User: How does a nanobody grip a surface where a greasy helix face runs into a strand and loop carrying charged groups? Neighboring side chains have to cope with both. The target is a BON domain-containing protein from Streptomyces. Here are the two chains, each numbered sequentially from its first residue.
Target sequence: MNPSDPPIPPGAEGHAEYRIAHLHQRLVDEGAADLGLRVEDRGGTVIISGSVPTAESRQTVLRVAAEVLAGLDRQVDVTVAELTAPDRAERLL
Starting nanobody: QVQLQESGGGLVQAGGSLRVSCAASGRTIDDFDVAWFRQAPGKEREFLAAMLSVGIPLYGDSVRGRFTISRDYAKNSVDLQLDGLRPEDTAVYYCAANKMYFLGFKEANFDYWGQGTQVTVSS

Structure prediction before any mutation:
């Protein structure tokens, strides 16, 4: 959201849309086509949110987003889907 | 609101080609990310390819190099050219559309679906 400056530059929206498309392609190329993350462009900031099934998938999203969205403001709020298996207690440390 | 209708399916010999078309009514197709999926009996729907609203095509691994997605503004459609068809490509082919950006092509990401068109590839 643009809090005090009503014009969001139209070119910034165009850049983000193409950057998001490249991010999408990179993730598909790396085997992550089955993700269901939400992506929003709010006032020139790209918001990525949701959950993924594994820590490896989360790291892939973070790495690729940092590479592809370099130079854009972004917030990446991606969590690993909750699991209740006993071996998960090891991650509390 | 948008309504999607697939067409162009049918029976084809292995190695052959078909072109399936996803025509939209109610809205301009380029307002949406449009994806093609397929579903063979007893299997989950599989992502094939997408045309993002900005005009960038994306392809799933299983069809890269064989299928080509394109947008036809005169027909208000997103088309999928199916080349080098094999019996394992036999499935119902569905198009789907969503106005929001998503990373990934889970079936649940899409709000609008066509009824599907059958593609059958004989040996």
């Amino acid at each position: 959201m643009n809090p005090s400056d009503p014009p969001i530059p139209p070119g910034a929206e165009g850049h983000a849309e193409y950057r998001i498309a490249h991010l999408h392609q990179r993730l598909v190329d790396e085997g992550a086509a089955d993700l269901g993350l939400r992506v929003e462009d709010r006032g020139g900031t790209v918001i990525i949110s949701g959950s993924v099934p594994t820590a490896e998938s989360r790291q892939t999203v973070l790495r690729v987003a940092a590479e592809v969205l370099a130079g854009l403001d972004r917030q990446v709020d991606v969590t690993v889907a909750e699991l209740t298996a006993p071996d998960r207690a090891e991650r509390l440390l | 609101q948008v309504q999607l209708q697939e067409s162009g399916g049918g029976l084809v010999q292995a190695g052959g080609s078909l072109r399936v078309s996803c025509a939209a009514s109610g809205r301009t197709i380029d307002d949406f990310d449009v994806a093609w999926f397929r579903q063979a009996p007893g299997k989950e729907r599989e992502f094939l390819a997408a045309m993002l609203s900005v005009g960038i095509p994306l392809y799933g691994d299983s069809v890269r190099g064989r299928f080509t997605i394109s947008r036809d503004y005169a027909k208000n459609s997103v088309d999928l050219q199916l080349d080098g068809l094999r019996p394992e490509d036999t499935a119902v082919y569905y198009c789907a559309a969503n106005k929001m950006y998503f990373l990934g092509f889970k079936e649940a990401n899409f709000d609008y679906w066509g009824q599907g068109t059958q593609v059958t590839v004989s040996s």

Model: One caution first: structures and binding effects alike are judged in silico, from how a model rates the interface, and nothing here is measured. In the starting model, the binder's CDR3 does most of the work. Its Leu103 sits among target residues Leu23, His24, Leu27, Leu37, Val39 and Ile48. Nearby, binder Lys106 lies against target Asp34, Leu35 and Gly36, and Met100 and Phe102 touch target Arg38. From CDR2, Leu52, Val54, Ile56 and Leu58 cover the target helix around Tyr18, Ala21, His24 and Gln25. Framework Arg64 forms a salt bridge with target Asp29.

User: Start with CDR3. Claim: the Lys106Tyr design is predicted to be a better binder than the incumbent. Agree or disagree?

Model: Disagree; it is predicted to bind worse, so the starting design stays the incumbent. Lys106 rests on target Asp34, Leu35 and Gly36. With Tyr there, the model finds no placement it trusts. One possible reason is the loss of a positive charge beside Asp34.

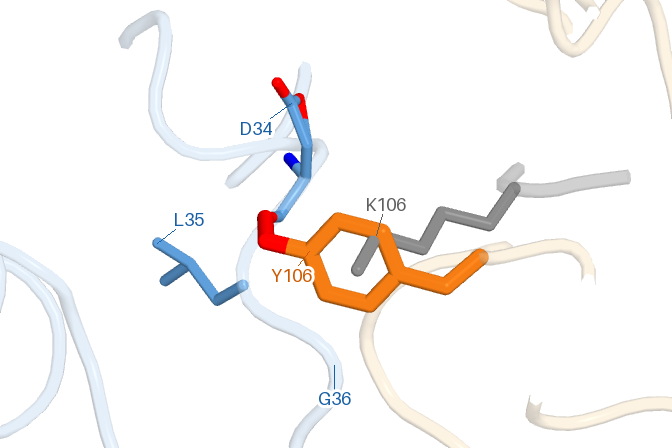
Lys106Tyr, with the old side chain in gray, the new one in orange, and target residues Asp34, Leu35 and Gly36 in blue. Only one of the repeated predictions is pictured each time, with dashes for its possible hydrogen bonds; the text follows the consensus of the predictions, so the two can differ.

User: Does combining Val54Thr in CDR2 with Asn98Ala and Tyr101Phe in CDR3 sacrifice predicted binding strength?

Model: Yes, the model expects strength to be sacrificed, and the incumbent stays. Val54 touches target Tyr18, while Asn98 makes no steady contact. Tyr101 packs against Ile20 and Val39 and pairs backbone to backbone with Val39. The new interface isn't resolved with confidence, so the loss can't be pinned on any one change.

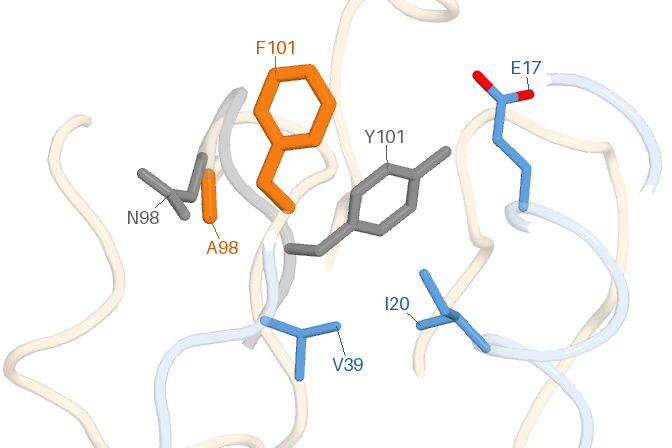
Tyr101Phe and Asn98Ala, laid onto the earlier design's pose, near target residues Glu17, Ile20 and Val39.

User: Is the CDR3 trio Tyr101Ala, Leu103Phe and Gly104Met an upgrade?

Model: No, a predicted downgrade; the incumbent stays. Three neighbors change at once: Tyr101 on Ile20 and Val39, Leu103 in its greasy pocket, and Gly104, whose backbone hydrogen-bonds to target His24. Ala gives up most of Tyr's bulk, which may hurt, but the model offers no reliable pose and the three effects can't be separated.

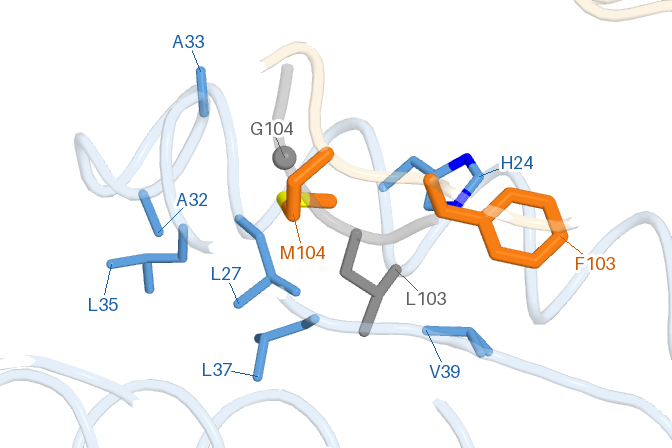
Leu103Phe and Gly104Met, near target residues His24, Leu27, Leu37 and Val39.

User: Is the design with Leu52Phe in CDR2 and Tyr101Trp in CDR3 worth synthesizing, if I go by predicted binding?

Model: Probably not; predicted binding looks unchanged, and the incumbent stays. Phe52 keeps Ala21 and adds His24. Trp101 keeps Ile20 and Val39 and spreads to Ala16, Glu17 and Glu40, but the backbone hydrogen bond with Val39 disappears. A plausible reading is that the extra aromatic surface and the lost bond offset each other.

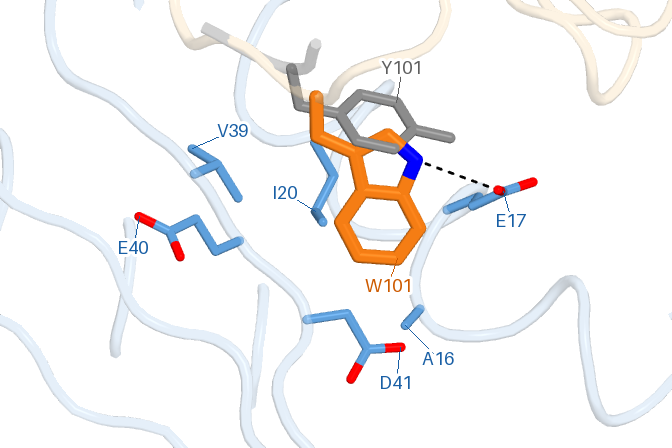
Tyr101Trp, near target residues Glu17, Ile20, Val39 and Glu40.

User: Tell me what Tyr59Phe in CDR2, together with Gly104Arg and Phe105Leu in CDR3, does to predicted affinity for the target.

Model: It lowers it, by prediction, and the incumbent stays. Tyr59 only grazes Gln25 and Val28. Gly104 offers a backbone hydrogen bond to His24, and Phe105 covers His24 and Val28 while its backbone pairs with Ala33 and Leu35. The new arrangement is uncertain. Arg104 is a large, charged replacement for glycine and a natural suspect, though nothing here isolates it.

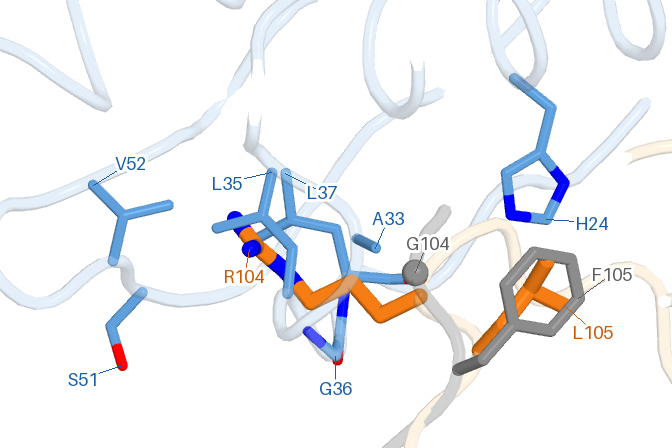
Gly104Arg and Phe105Leu, laid onto the earlier design's pose, near target residues His24, Ala33, Leu35 and Gly36.

User: Claim: the design with Met100Glu, Phe102Trp and Lys106Arg, all in CDR3, is predicted to be a better binder than the incumbent. Agree or disagree?

Model: Disagree; it is predicted to be about equal, so the incumbent stays. The contacts look richer, though. Glu100 gains a salt bridge with target Arg38, Trp102 extends from Arg38 onto Gly36 and Leu37, and Arg106 forms a salt bridge with Asp34. The contacts don't explain why this brings no net gain.

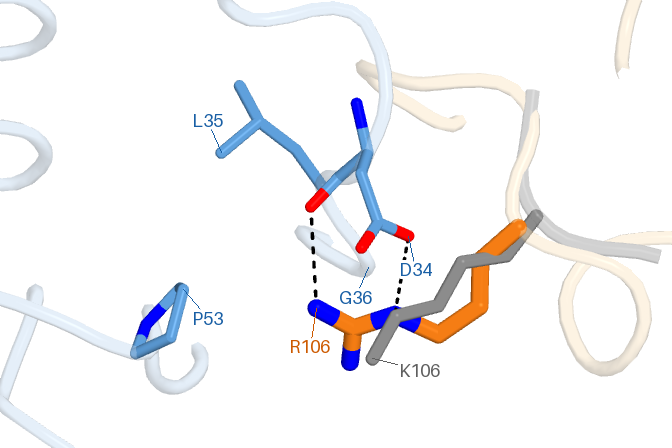
Lys106Arg, near target residues Asp34, Leu35 and Gly36.

User: Does Leu58Tyr, in CDR2, sacrifice predicted binding strength?

Model: Yes, strength is predicted to drop, and the incumbent stays. Leu58 lies against target His24 and Gln25, and with Tyr the model can't place the interface confidently. As the only change, it carries the loss itself; the larger ring may not fit where leucine does.

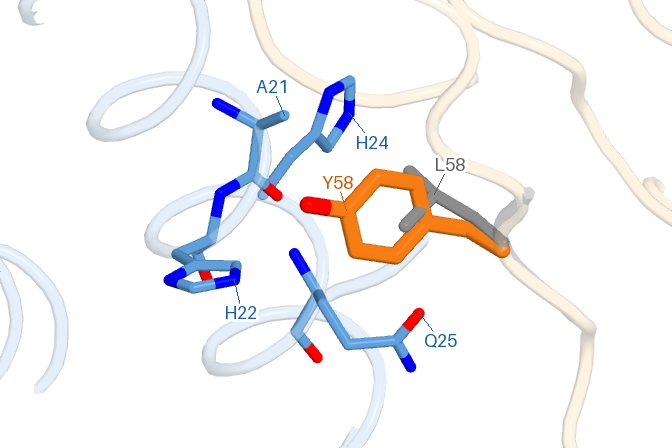
Leu58Tyr, laid onto the earlier design's pose, near target residues Ala21, His24 and Gln25.

User: Is Tyr101Lys, in CDR3, an upgrade?

Model: Yes, a predicted upgrade, and it becomes the incumbent. Lys101 gives up Ile20 but still lies on Val39 and keeps the backbone hydrogen bond there. Phe102, unchanged itself, now also reaches Gly36 and Leu37. That added contact may be part of the gain.

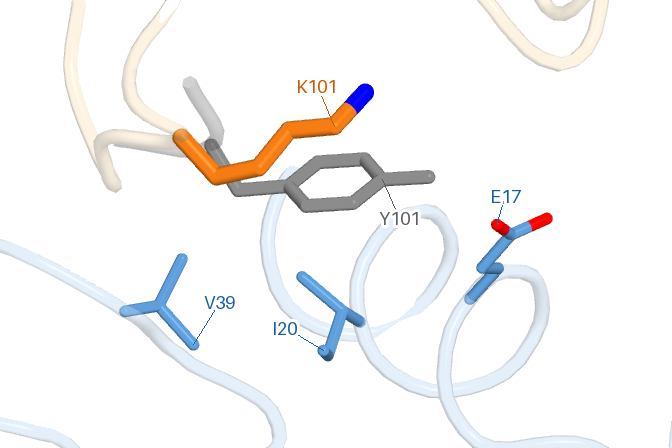
Tyr101Lys, near target residues Glu17, Ile20 and Val39.

User: With Lys101 in place, is the design adding Ile56Val in CDR2 plus Met100His and Phe102Trp in CDR3 worth synthesizing, judged on predicted binding?

Model: Yes, likely worth it: the model expects better binding, and all three changes carry forward. Val56 keeps Ala21 but drops Tyr18. His100 makes a hydrogen bond to Arg38, which Met100 merely brushed. Trp102 stays on Gly36, Leu37 and Arg38, though its backbone bond to His24 is no longer seen. The polar contact at Arg38 may help, but the credit belongs to the group.

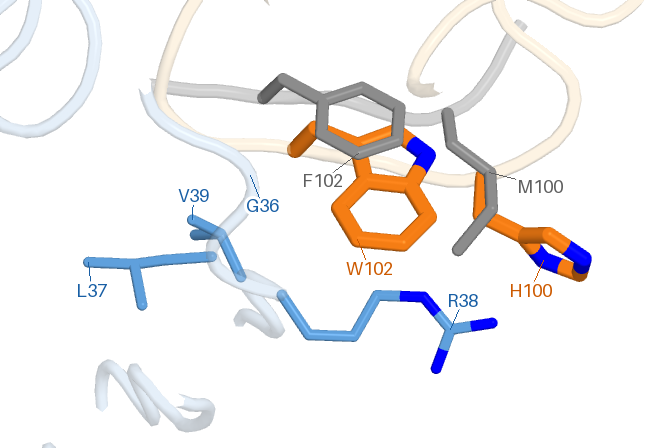
Phe102Trp and Met100His, near target residues Gly36, Leu37 and Arg38.

User: Tell me what Leu103Phe, on its own this time, does to predicted affinity for the target.

Model: It lowers it sharply, by prediction, so the incumbent stays. Leu103 touches six target residues, from Leu23 to Ile48, and its backbone pairs with Leu37. Phe is greasy too, but bulkier, and the model no longer settles on a clear pose. The likeliest reading is that the pocket has little room to spare.

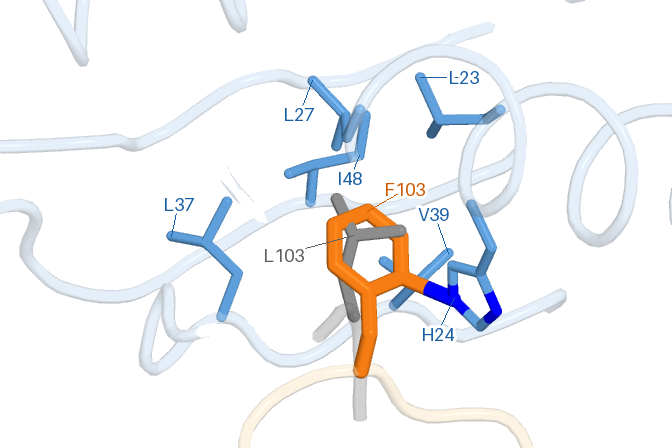
Leu103Phe, near target residues Leu23, His24, Leu27, Leu37, Val39 and Ile48.

User: Claim: the design with His100Glu, Lys101Tyr and Lys106Arg, all in CDR3, is predicted to be a better binder than the incumbent. Agree or disagree?

Model: Disagree; it is predicted to bind far worse, and the incumbent stays. Glu100 trades a hydrogen bond to Arg38 for a salt bridge, Tyr101 keeps both of Lys101's contacts with Val39, and Arg106 adds Asp34 while losing a backbone bond with Leu35. None of that accounts for so large a drop.

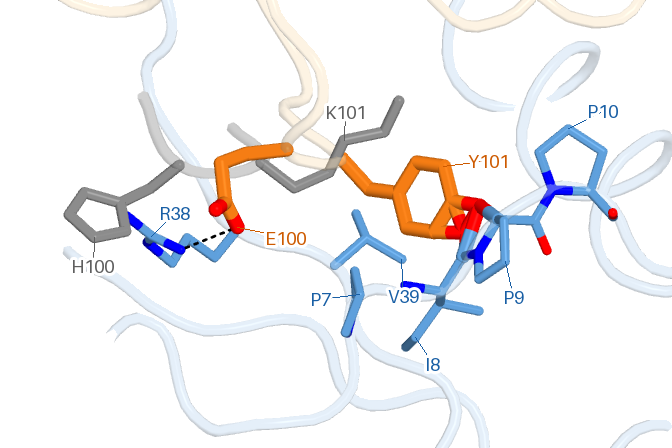
Lys101Tyr and His100Glu, near target residues Pro9, Arg38 and Val39.

User: Does Lys106Arg alone sacrifice predicted binding strength?

Model: No, predicted strength improves, and Arg106 joins the incumbent. The backbone hydrogen bond with Leu35 goes, but Arg106 gains a salt bridge with Asp34 and contact with Gly36. Opposite charges meeting there is a reasonable explanation. It also suggests that the previous design's trouble came from position 100, position 101 or the combination.

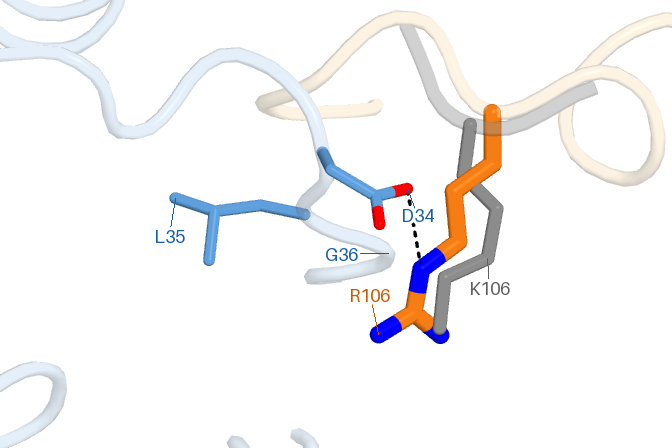
Lys106Arg, near target residues Asp34, Leu35 and Gly36.

User: Is the design with Ile29Val and Asp30Ser in CDR1, plus Arg106Tyr in CDR3, an upgrade?

Model: No, a large predicted downgrade; the incumbent stays. The CDR1 residues make no steady contact before or after. Arg106 had its salt bridge with Asp34, whereas Tyr106 only skims Ala33, Asp34 and Leu35. The lost charge pairing is the likely reason, though three changes came together.

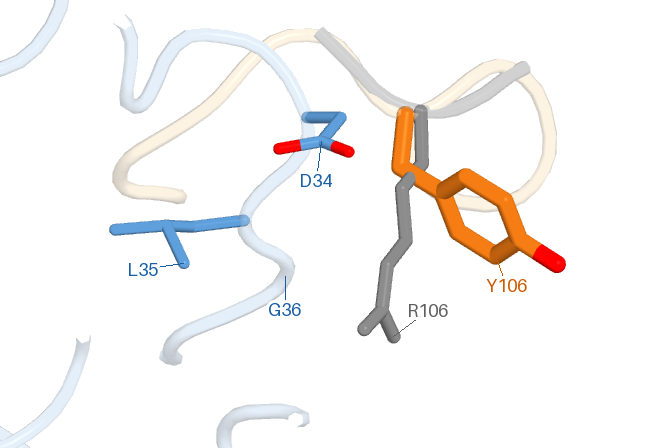
Arg106Tyr, near target residues Asp34, Leu35 and Gly36.

User: Is Arg106Tyr by itself worth synthesizing, if predicted binding is my guide?

Model: No, it is predicted to bind much worse, and the incumbent stays. Without the CDR1 changes, the predicted loss is still large. Tyr106 has only faint contact with Leu35 and Gly36, and the salt bridge with Asp34 is gone, which likely explains the drop in this setting.

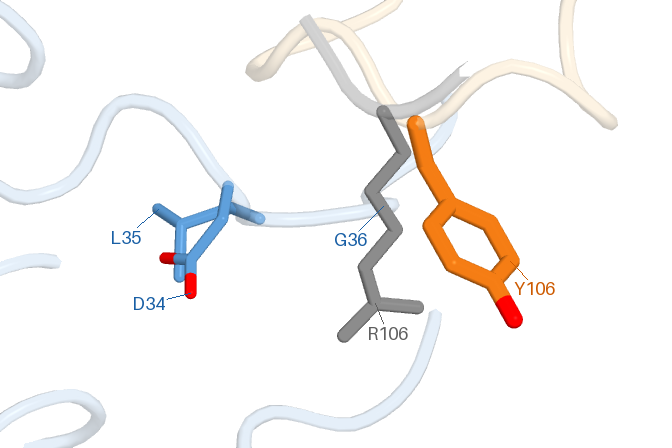
Arg106Tyr as a single change, near target residues Asp34, Leu35 and Gly36.

User: Tell me what Asn98Ala with Phe105Leu, both in CDR3, does to predicted affinity for the target.

Model: It raises it, by prediction, and both changes carry forward. Residue 98 has no steady target contact either way. Leu105 stays on His24 and keeps its backbone pairing with Ala33, but loses Val28. The contacts don't explain the gain, and neither change is tested alone.

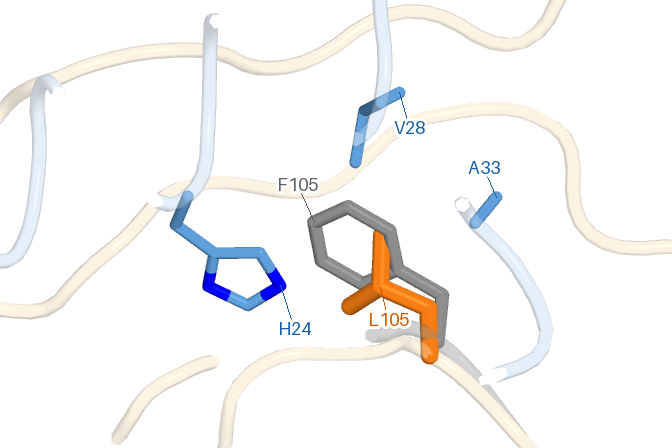
Phe105Leu, near target residues His24, Val28 and Ala33.

User: Claim: the design with Leu105Phe, Arg106Tyr and Phe110Tyr, all in CDR3, is predicted to be a better binder than the incumbent. Agree or disagree?

Model: Agree, it is predicted to bind better, and it becomes the incumbent. Phe105 regains Val28 but loses the backbone bond with Ala33. Tyr106 now lies firmly on Asp34, Leu35 and Gly36, with hydrogen bonds to Asp34 and to the backbone of Asp34 and Leu35. Leu103 also gains a backbone bond with Gly36. Some contacts go, including Asn109's hydrogen bond to the backbone of Leu35. Residue 110 has no steady contact. Tyr106's new polar contacts may explain why it fares better here, but which partner change matters is unresolved.

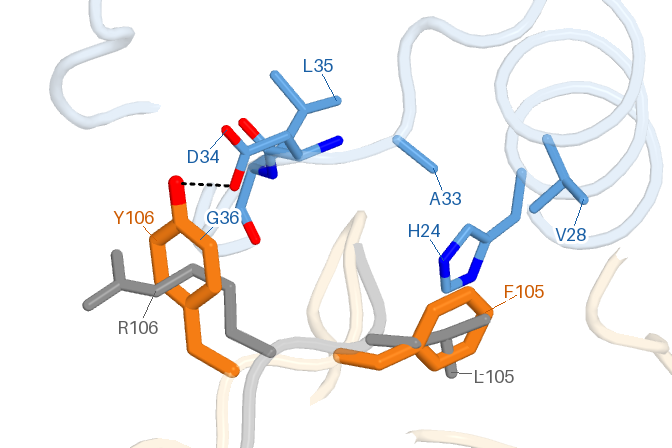
Arg106Tyr and Leu105Phe, near target residues His24, Val28, Asp34, Leu35 and Gly36.

User: Does Leu103Arg, in CDR3, sacrifice predicted binding strength?

Model: Yes, a great deal of it, by prediction; the incumbent stays. Leu103 is surrounded largely by greasy target side chains, and the model has no dependable pose for Arg. A charged group is probably a poor match for that pocket.

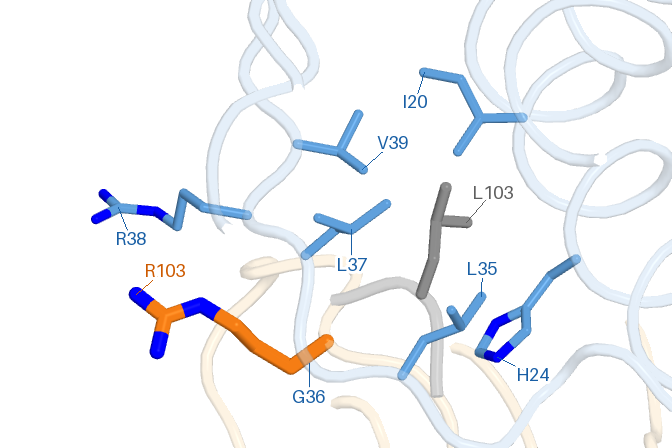
Leu103Arg, laid onto the earlier design's pose, near target residues Ile20, His24, Leu37 and Val39.

User: Is Leu52Ile in CDR2 with Asn109Ser in CDR3 an upgrade?

Model: No, a steep predicted downgrade, and the incumbent stays. Leu52 sits on Ala21, and Asn109 only grazes Leu35 and Gly36. Those modest contacts don't explain the size of the drop, the new pose is unclear, and the two changes aren't separated.

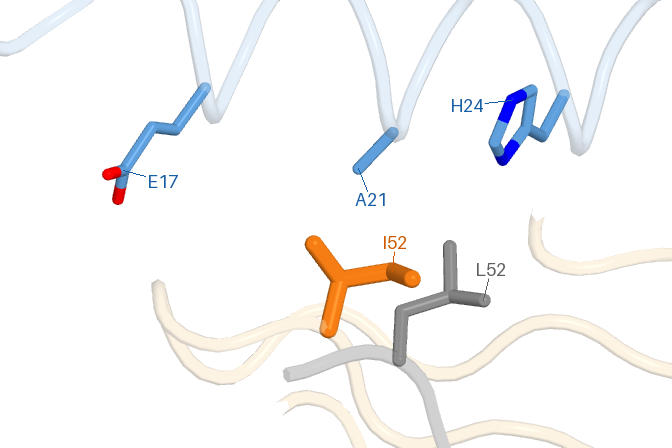
Leu52Ile, near target residues Glu17, Ala21 and His24.

User: Is the design with Leu103Met, Gly104Arg and Tyr106Asn, all in CDR3, worth synthesizing on the strength of its predicted binding?

Model: No, it is predicted to bind far worse, so the incumbent stands. The changes disturb the greasy pocket, the glycine whose backbone bonds to His24, and the tyrosine on Asp34 all at once. Asn is smaller than Tyr and lacks its ring, which may cost contact, but with no trustworthy pose the blame can't be divided.

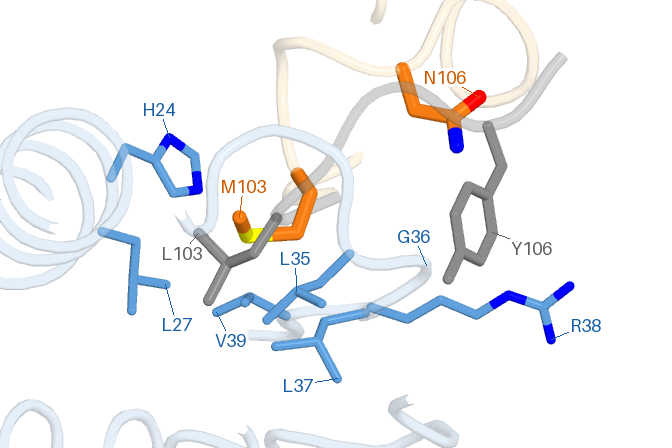
Leu103Met and Tyr106Asn, near target residues His24, Leu27, Leu35, Leu37 and Val39.

User: So which design comes out on top?

Model: The one carrying Ile56Val, Asn98Ala, Met100His, Tyr101Lys, Phe102Trp, Lys106Tyr and Phe110Tyr relative to the start, with Phe105 back to its original identity. It is predicted to bind far better than the starting design.
Final nanobody: QVQLQESGGGLVQAGGSLRVSCAASGRTIDDFDVAWFRQAPGKEREFLAAMLSVGVPLYGDSVRGRFTISRDYAKNSVDLQLDGLRPEDTAVYYCAAAKHKWLGFYEANYDYWGQGTQVTVSS

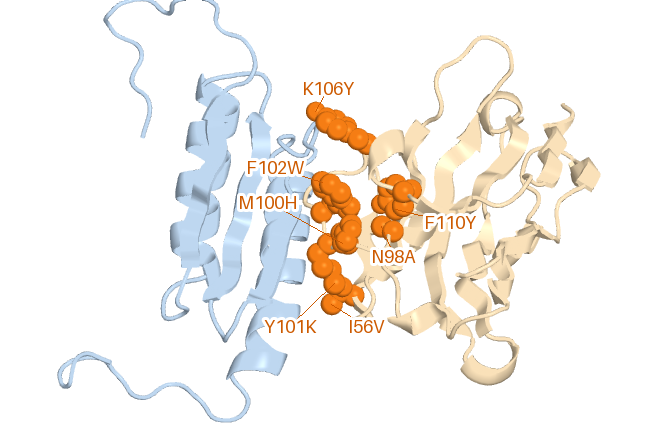
The whole final complex, with the target in pale blue, the nanobody in pale orange, and the side chains that differ from the start as orange spheres.

User: What does this target want from a binder?

Model: The predictions favor a leucine at 103 above all, filling the pocket between the target's helix and strands. Phe and Arg each fare far worse there alone, and Met does in a group. Beside it, keep Gly104: Met and Arg appear only in losing groups, so the case is suggestive.

At 101, Lys beats Tyr in the one direct comparison, while holding the backbone bond with Val39. Around Arg38, His100 and Trp102 arrive together in a favored design, so their separate worth is unknown. Glu100 forms a salt bridge with Arg38 yet never appears in a winning design, a reminder that an added charge pair doesn't guarantee a predicted gain.

Position 106 needs a side chain that engages Asp34, and its best identity depends on its neighbors. Arg beats Lys directly, and Tyr loses until it arrives with Phe105 and Tyr110. Position 105 accepts Phe or Leu in favored designs, so that choice stays open.

In CDR2, keep greasy side chains on the helix. Leu58 shouldn't become Tyr, and Leu52 is safer left alone, though Phe there is tolerated in one pairing. Val56 belongs to a favored group, and Val54Thr to a losing one. Arg64's salt bridge with Asp29 persists in the final model but is never tested. Avoid bulk or charge in the Leu103 pocket, and recheck position 106 whenever its neighbors change.